# Tuning a nanobody against a DUF86 protein

The target was a DUF86 domain-containing protein from a Chloroflexia bacterium. Its binding site was largely helical, with a small hydrophobic patch, an arginine and several acidic side chains.

Target sequence: MSDAGAAGRYIQDKVSGRTIDDYRRDEDLRLIVERKFEVIGESIVRIRDHDPVTVARITDFQKIIGLRNVLAHAYEDVAAEQMWATIQDSLPRLIAEVRDILADDEPEGP

Starting nanobody, 122 residues: QVQLQESGGGLVQAGGSLRLSCAASGTVYRIKTGGWYRQAPGKEREFVATILRSGSPKYADSVKGRFTISRDNAKNTVYLQMNSLKPEDTAVYYCAVNARTRLNLRESYLYWGQGTQVTVSS

The predicted pose of the binder on its target:
């Protein structure tokens, strides 16, 4: 889960101050963002079967997991719009939800 | 070994209330995350509510404002207060906890309760 938090903050930092038009024009930015969302999705999948009660804390986890399918099958313009919408509509909440999960997962007690 | 004892289910009229309890016993050191799921006949099991060790709750949209999840860490117990019940809430309710035991403080494991029936009549 810490991988998901770090990847999410990285995306948020890289898109700070940018617009969807900036995102469409910058192939390197799109590739970085796409890779980081894959890291997030893989992190969620790894724990989904072990800890469904914790994964349920991530409001949009199905959307995040499904982004790989969007990237594999959608036209580039459609994929860019869906990725940008996810960044704006879902990513800040994902970061906060992951942070809360990690803060609650303290080291084993004495 | 961890054992989950669910209680508080039953038959209630629409608009009524029930309180479910899920007491973890055995070698439980700490419930990390607790939650409730439900399964109605002919439907897949669905998420109802979760609660973090800190007490921070999260709810499915279908129960927000009507259900309240809580916990008593001293008793290793998770509760679900169900108010303004509707016939659509009829289901078997399952407690699920991710918990650490005194036998392995480094890892937590998922445990499920046996389920308790909730029936809401119109």
């Amino acid at each position: 889960m810490s991988d998901a938090g770090a990847a999410g903050r990285y995306i948020q930092d890289k898109v700070s101050g940018r617009t969807i038009d900036d995102y469409r024009r910058d192939e390197d930015l799109r590739l970085i963002v796409e890779r980081k969302f894959e890291v997030i999705g893989e992190s969620i999948v790894r724990i989904r079967d072990h800890d469904p009660v914790t994964v349920a804390r991530i409001t949009d986890f199905q959307k995040i997991i499904g982004l790989r399918n969007v990237l594999a099958h959608a036209y580039e313009d459609v994929a860019a719009e869906q990725m940008w919408a996810t960044i704006q509509d879902s990513l800040p909440r994902l970061i906060a939800e992951v942070r809360d999960i990690l803060a609650d997962d303290e080291p084993e007690g004495p | 070994q961890v054992q989950l004892q669910e209680s508080g289910g039953g038959l209630v009229q629409a608009g009524g209330s029930l309180r479910l309890s899920c007491a973890a016993s055995g070698t439980v050191y700490r419930i990390k995350t607790g939650g409730w799921y439900r399964q109605a006949p002919g439907k897949e099991r669905e998420f109802v509510a979760t609660i973090l060790r800190s007490g921070s709750p999260k709810y499915a949209d279908s129960v927000k404002g009507r259900f309240t999840i809580s916990r008593d860490n001293a008793k290793n117990t998770v509760y679900l207060q169900m108010n303004s019940l509707k016939p659509e809430d009829t289901a078997v309710y399952y407690c699920a906890v991710n918990a650490r035991t005194r036998l392995n403080l480094r890892e937590s494991y998922l445990y499920w309760g046996q389920g308790t029936q909730v029936t809401v009549s119109s």

Every structure and change in binding described here was computed, not measured. Residues are numbered sequentially along each chain, rather than by an antibody scheme.

In the starting model, the binder's T33, F47, T50 and L110 covered the patch formed by target P52, V53 and A56. CDR2 gathered around target R57 and reached the acidic E97, D100, D104 and E106.

## 1. L52Y/L105P

Binder L52 in CDR2 rested against target R57, D100 and D104, while L105 in CDR3 only grazed target G109. Scoring the pair suggested poorer binding than the start. No reliable pose emerged, so a bulky tyrosine and a loop-constraining proline both remained possible causes.

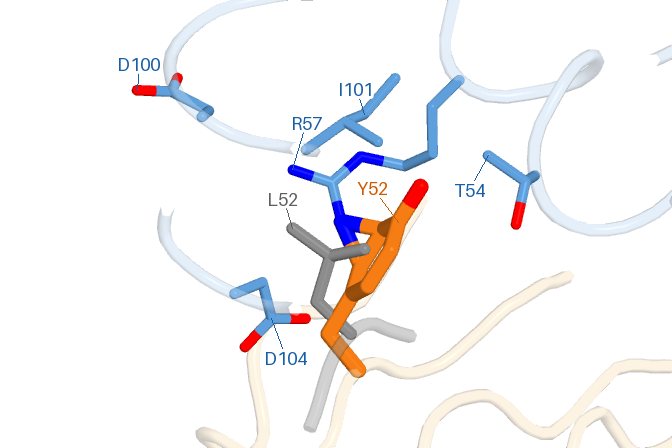
L52Y near target R57, D100 and D104, with the old side chain gray, the new one orange and target residues blue. Dashes in these pictures mark polar contacts in a single prediction; the description keeps to bonds found in a majority of the models.

## 2. K32R

Binder K32 in CDR1 formed a salt bridge with target D105. With arginine there, the candidate was predicted to roughly match the start. R32 bridged to both target D51 and D105, but the extra contact brought no clear benefit, and the swap was dropped.

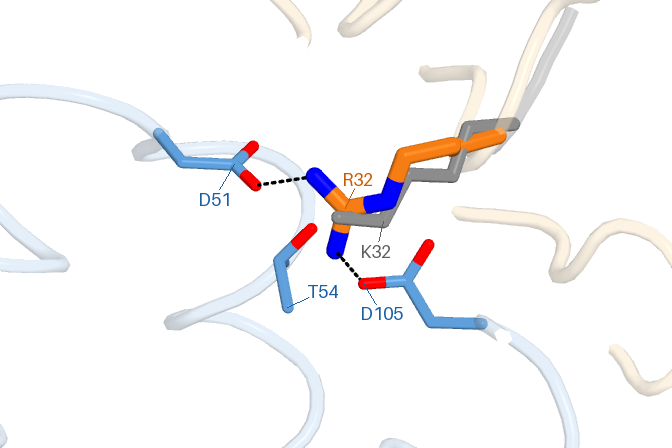
K32R with target D51, T54 and D105.

## 3. Y29D/T50W

Binder Y29 in CDR1 had no steady partner, whereas T50 in CDR2 touched target V53 and hydrogen-bonded to R57. In the prediction, these swaps seemed to hurt binding. The complex could not be modelled confidently. Tryptophan may have been too large for threonine's space, though it was never tested alone.

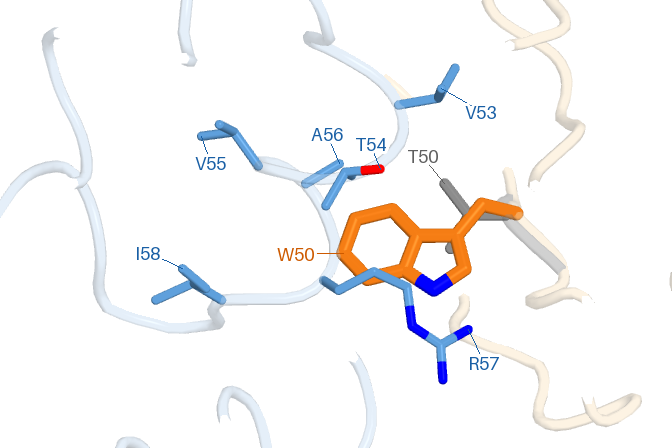
T50W laid onto the earlier design's pose, near target V53, A56 and R57.

## 4. Y29N/A96Y

This candidate changed the binder's unengaged Y29 together with A96, which brushed target V53 from the base of CDR3. Once introduced, the swaps impaired predicted binding. There was no dependable pose to inspect, but crowding by the new tyrosine was plausible.

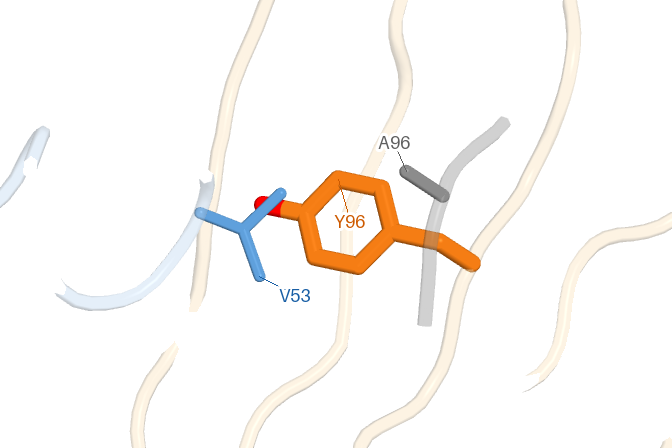
A96Y beside target V53.

## 5. T33I

Binder T33 in CDR1 sat against target V53 and hydrogen-bonded to T54. The calculation suggested better binding with isoleucine, making this the best design so far.

I33 gave up the hydrogen bond and packed against both residues. Elsewhere, binder L110 gained contact with target V53, and binder N98 hydrogen-bonded to target D51. Isoleucine keeps threonine's branched shape but is larger and nonpolar, so covering this patch was probably worth more than the lost bond.

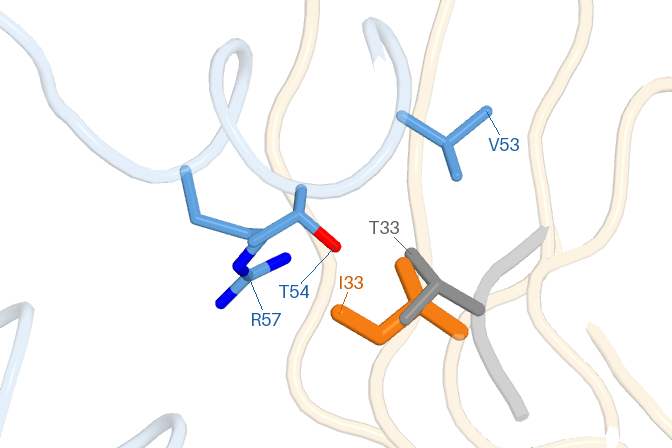
T33I with target V53, T54 and R57.

## 6. L52R

With T33I carried forward, binder L52 still lay against target R57, D100 and D104. When arginine replaced it, the best design so far remained the better predicted binder. No trustworthy pose resulted. Two nearby aspartates might seem to invite a positive charge, but target R57 could have repelled it, or the longer side chain may not have fitted.

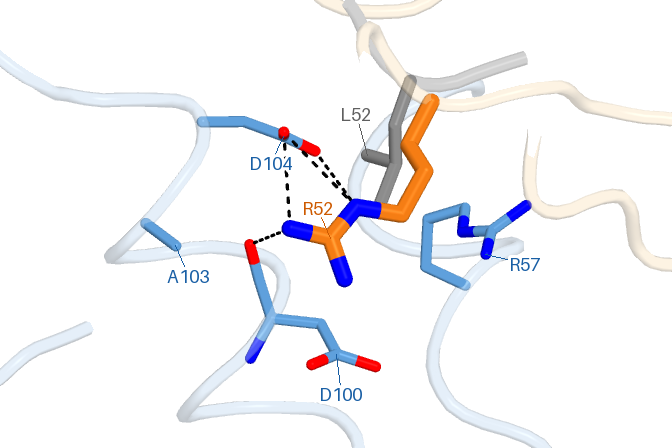
L52R among target R57, D100 and D104.

## 7. Y29Q/R53H

Binder Y29 skimmed target E108. In CDR2, R53 formed a salt bridge with target E106 and used its backbone to hydrogen-bond to D104. The pair looked about neutral for predicted binding and was not kept. Q29 had no steady contact, while H53 lost the salt bridge but retained the backbone bond, which may have sufficed in this design.

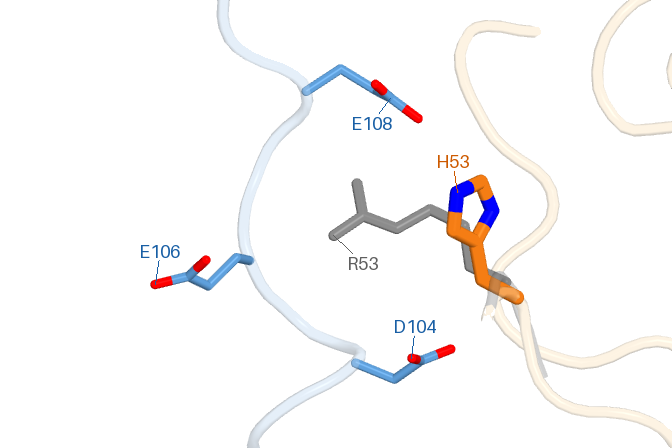
R53H with target D104, E106 and E108.

## 8. G35L/L52Y

Binder G35 in CDR1 scarcely reached target V53, and L52 occupied its place against target R57, D100 and D104. Together, the swaps severely impaired modelled binding. The pose was uncertain. Both added bulk at the interface, so either could have kept the surfaces apart.

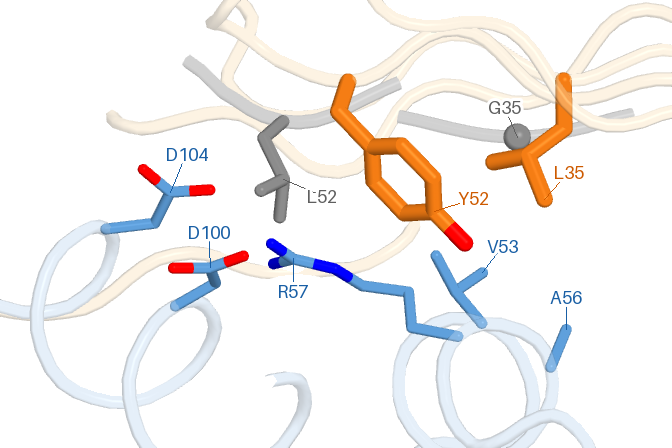
G35L/L52Y near target V53, R57, D100 and D104.

## 9. L52R/L105P

Here the swap at binder L52, beside target R57, came with one at L105, which now lacked a steady partner. Scoring suggested much poorer binding, with no convincing pose. The setback exceeded that of L52R alone, hinting that proline carried its own cost, perhaps by reshaping CDR3.

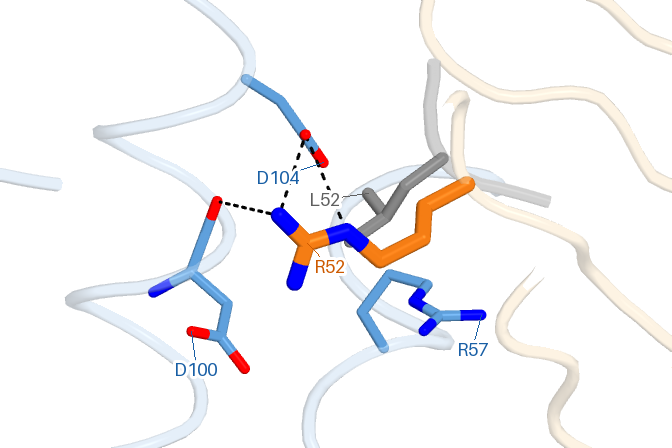
L52R beside target R57, D100 and D104.

## 10. Y29N

Binder Y29 made only glancing contact with target E108. With asparagine in its place, the candidate was expected to bind about as well as the best design so far, and tyrosine stayed. N29 found no lasting partner. This tolerance pointed to A96Y as the likelier problem in candidate 4, although that design lacked T33I.

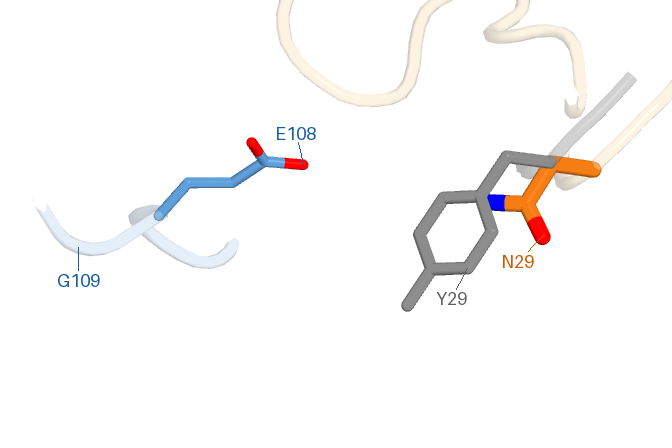
Y29N near target E108 and G109.

## 11. L52R/K58D

Binder L52 and K58 both leaned on target R57 from CDR2, and K58 also formed a salt bridge with target E97. The pair seemed to hurt computed binding badly. No reliable pose was available, but an aspartate facing E97 could have turned attraction into repulsion, compounding the cost of L52R.

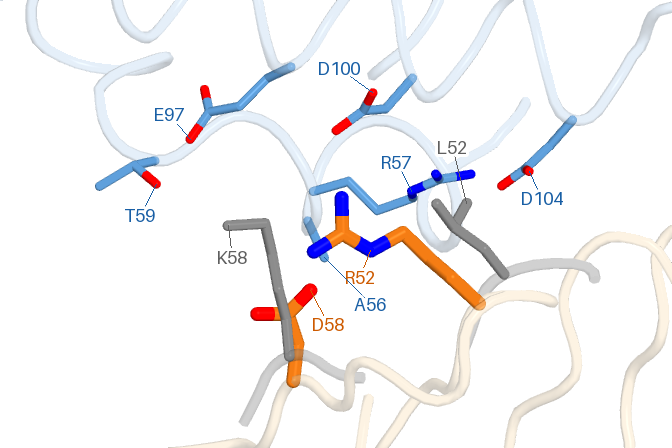
L52R/K58D with target R57, E97, D100 and D104.

## 12. K32N/L110V

Binder K32 held its salt bridge to target D105, while L110 in CDR3 covered target P52 and V53. Introducing both swaps improved predicted binding, and they joined T33I in the best design so far.

N32 hydrogen-bonded to target D105, and V110 settled against target D51. Binder R30 picked up a salt bridge to D105, possibly compensating for the lost lysine. The smaller side chains may have let the loops settle better, but neither swap could be credited separately.

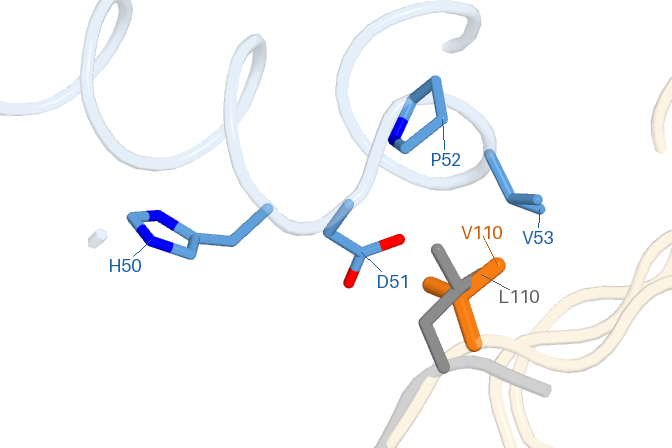
L110V with target H50, D51, P52 and V53.

## 13. N98K

Binder N98 in CDR3 hydrogen-bonded to target D51. The calculation suggested better binding with lysine, and the swap was added to the best design so far.

K98 lay against target D51, formed a salt bridge with it and hydrogen-bonded to T54. Its reach and positive charge probably suited this acidic edge of the patch. Contacts also shifted around target D105: binder R30 let go, while R100 and S108 gained hydrogen bonds to it.

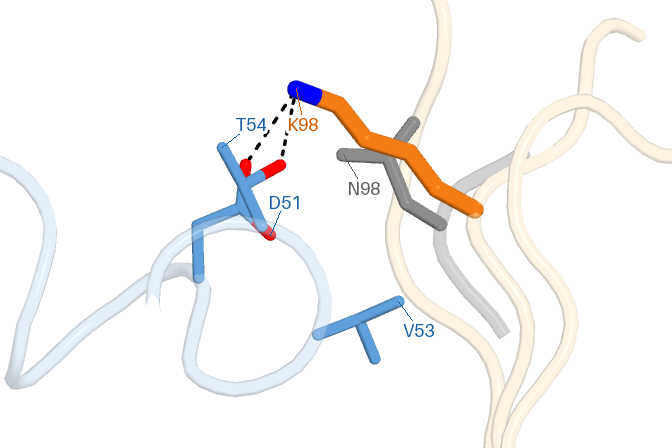
N98K with target D51, V53 and T54.

## 14. I33P/S108T

Binder I33 now nestled against target V53 and R57, and S108 in CDR3 hydrogen-bonded to target D105. With both replaced, the best design so far was predicted to remain the better binder by a wide margin. The candidate had no confident placement. Proline may have distorted CDR1, though threonine's extra methyl group could also have interfered.

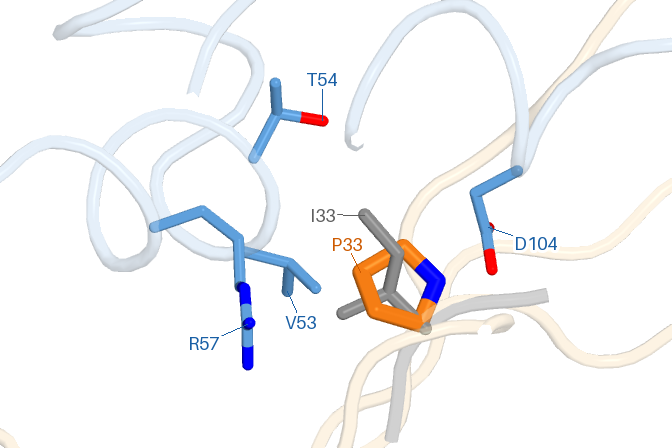
I33P laid onto the earlier design's pose, near target V53, T54 and R57.

## 15. R53V

Binder R53 touched target D104, bonded to it through its own backbone, and hydrogen-bonded to the backbone of target E106. Valine appeared to hurt predicted binding greatly.

V53 kept both D104 contacts but lost the bond to E106. That loss may not be the whole explanation, because histidine had been tolerated without it in candidate 7. Valine's branching close to the backbone may have fitted poorly, or the newer interface may have depended more on arginine.

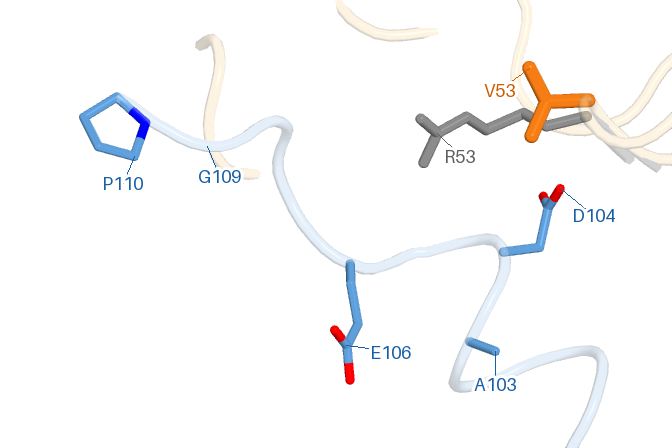
R53V near target A103, D104 and E106.

## 16. R53F/R100F

Binder R53 engaged target D104 and E106, while R100 in CDR3 held target D105 through a salt bridge and a bond to its backbone. When introduced, the two phenylalanines sharply impaired computed binding. No dependable pose emerged, but removing two positive, hydrogen-bonding side chains from an acidic surface was a likely cause.

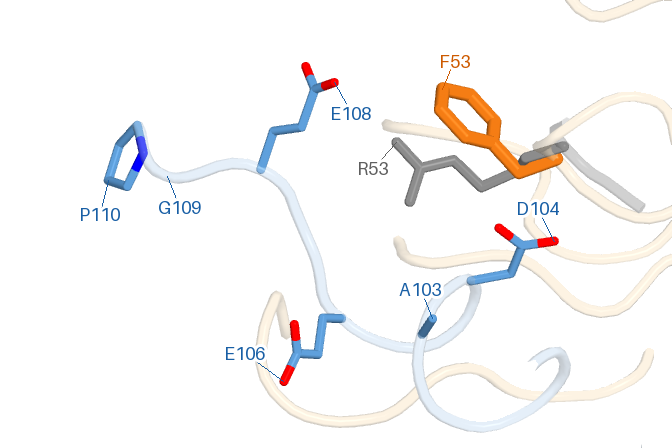
R53F near target D104, E106 and E108.

## 17. N32F

Binder N32 hydrogen-bonded to target D105. Scoring this swap suggested poorer binding. F32 pressed against target D104 and D105 without that bond, and binder R30 lost its bond to the backbone of target E106. Despite two hydrogen bonds gained elsewhere, covering carboxylates with a nonpolar ring probably cost too much.

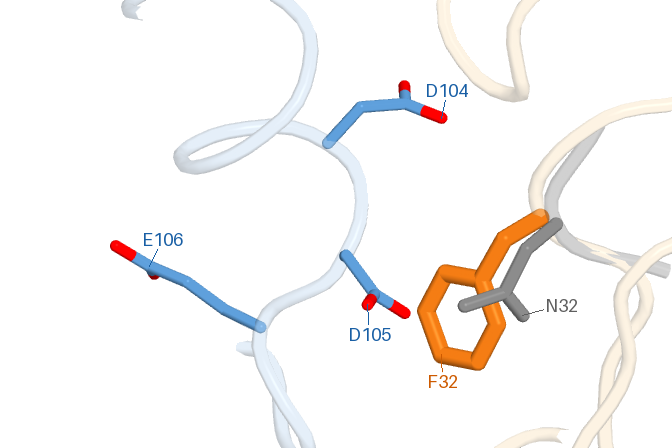
N32F with target D104, D105 and E106.

## What this target wants from a binder

The best design overall was candidate 13, carrying K32N/T33I/N98K/L110V. It was predicted to bind far better than the start, with moderate confidence in its modelled interface.

Final sequence: QVQLQESGGGLVQAGGSLRLSCAASGTVYRINIGGWYRQAPGKEREFVATILRSGSPKYADSVKGRFTISRDNAKNTVYLQMNSLKPEDTAVYYCAVKARTRLNLRESYVYWGQGTQVTVSS

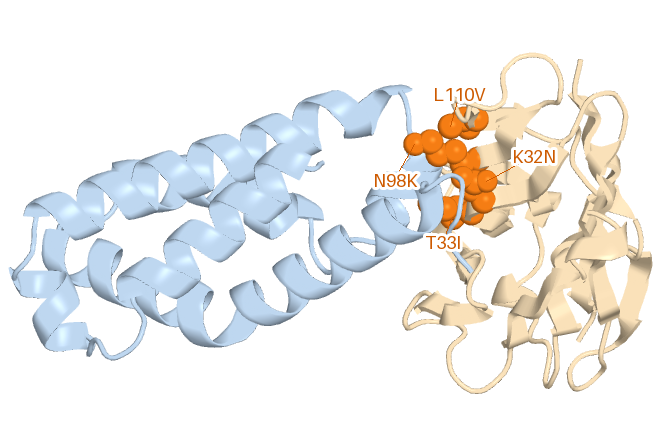
The final complex, with the target pale blue, the binder pale orange and the K32N/T33I/N98K/L110V side chains as orange spheres.

The predictions favored nonpolar cover for the hydrophobic patch and polar or positive partners for the acids. The clearest evidence supported binder I33 against target V53 and binder K98 beside target D51. A polar N32 facing target D105 and a compact V110 beside target D51 and V53 were favored as a pair.

They also favored retaining the binder's L52 against target R57 and its R53 near target D104 and E106. Less directly, paired swaps supported a small residue at binder position 50 and positive charges at 58 and 100, facing target E97 and D105 respectively. Binder position 29 appeared tolerant.

The predictions argued against arginine at binder position 52, valine at 53 and phenylalanine at 32. Added bulk at 35, 50, 52 or 96, an acid at 58 and proline at 33 or 105 also looked risky, though that evidence came from combined swaps.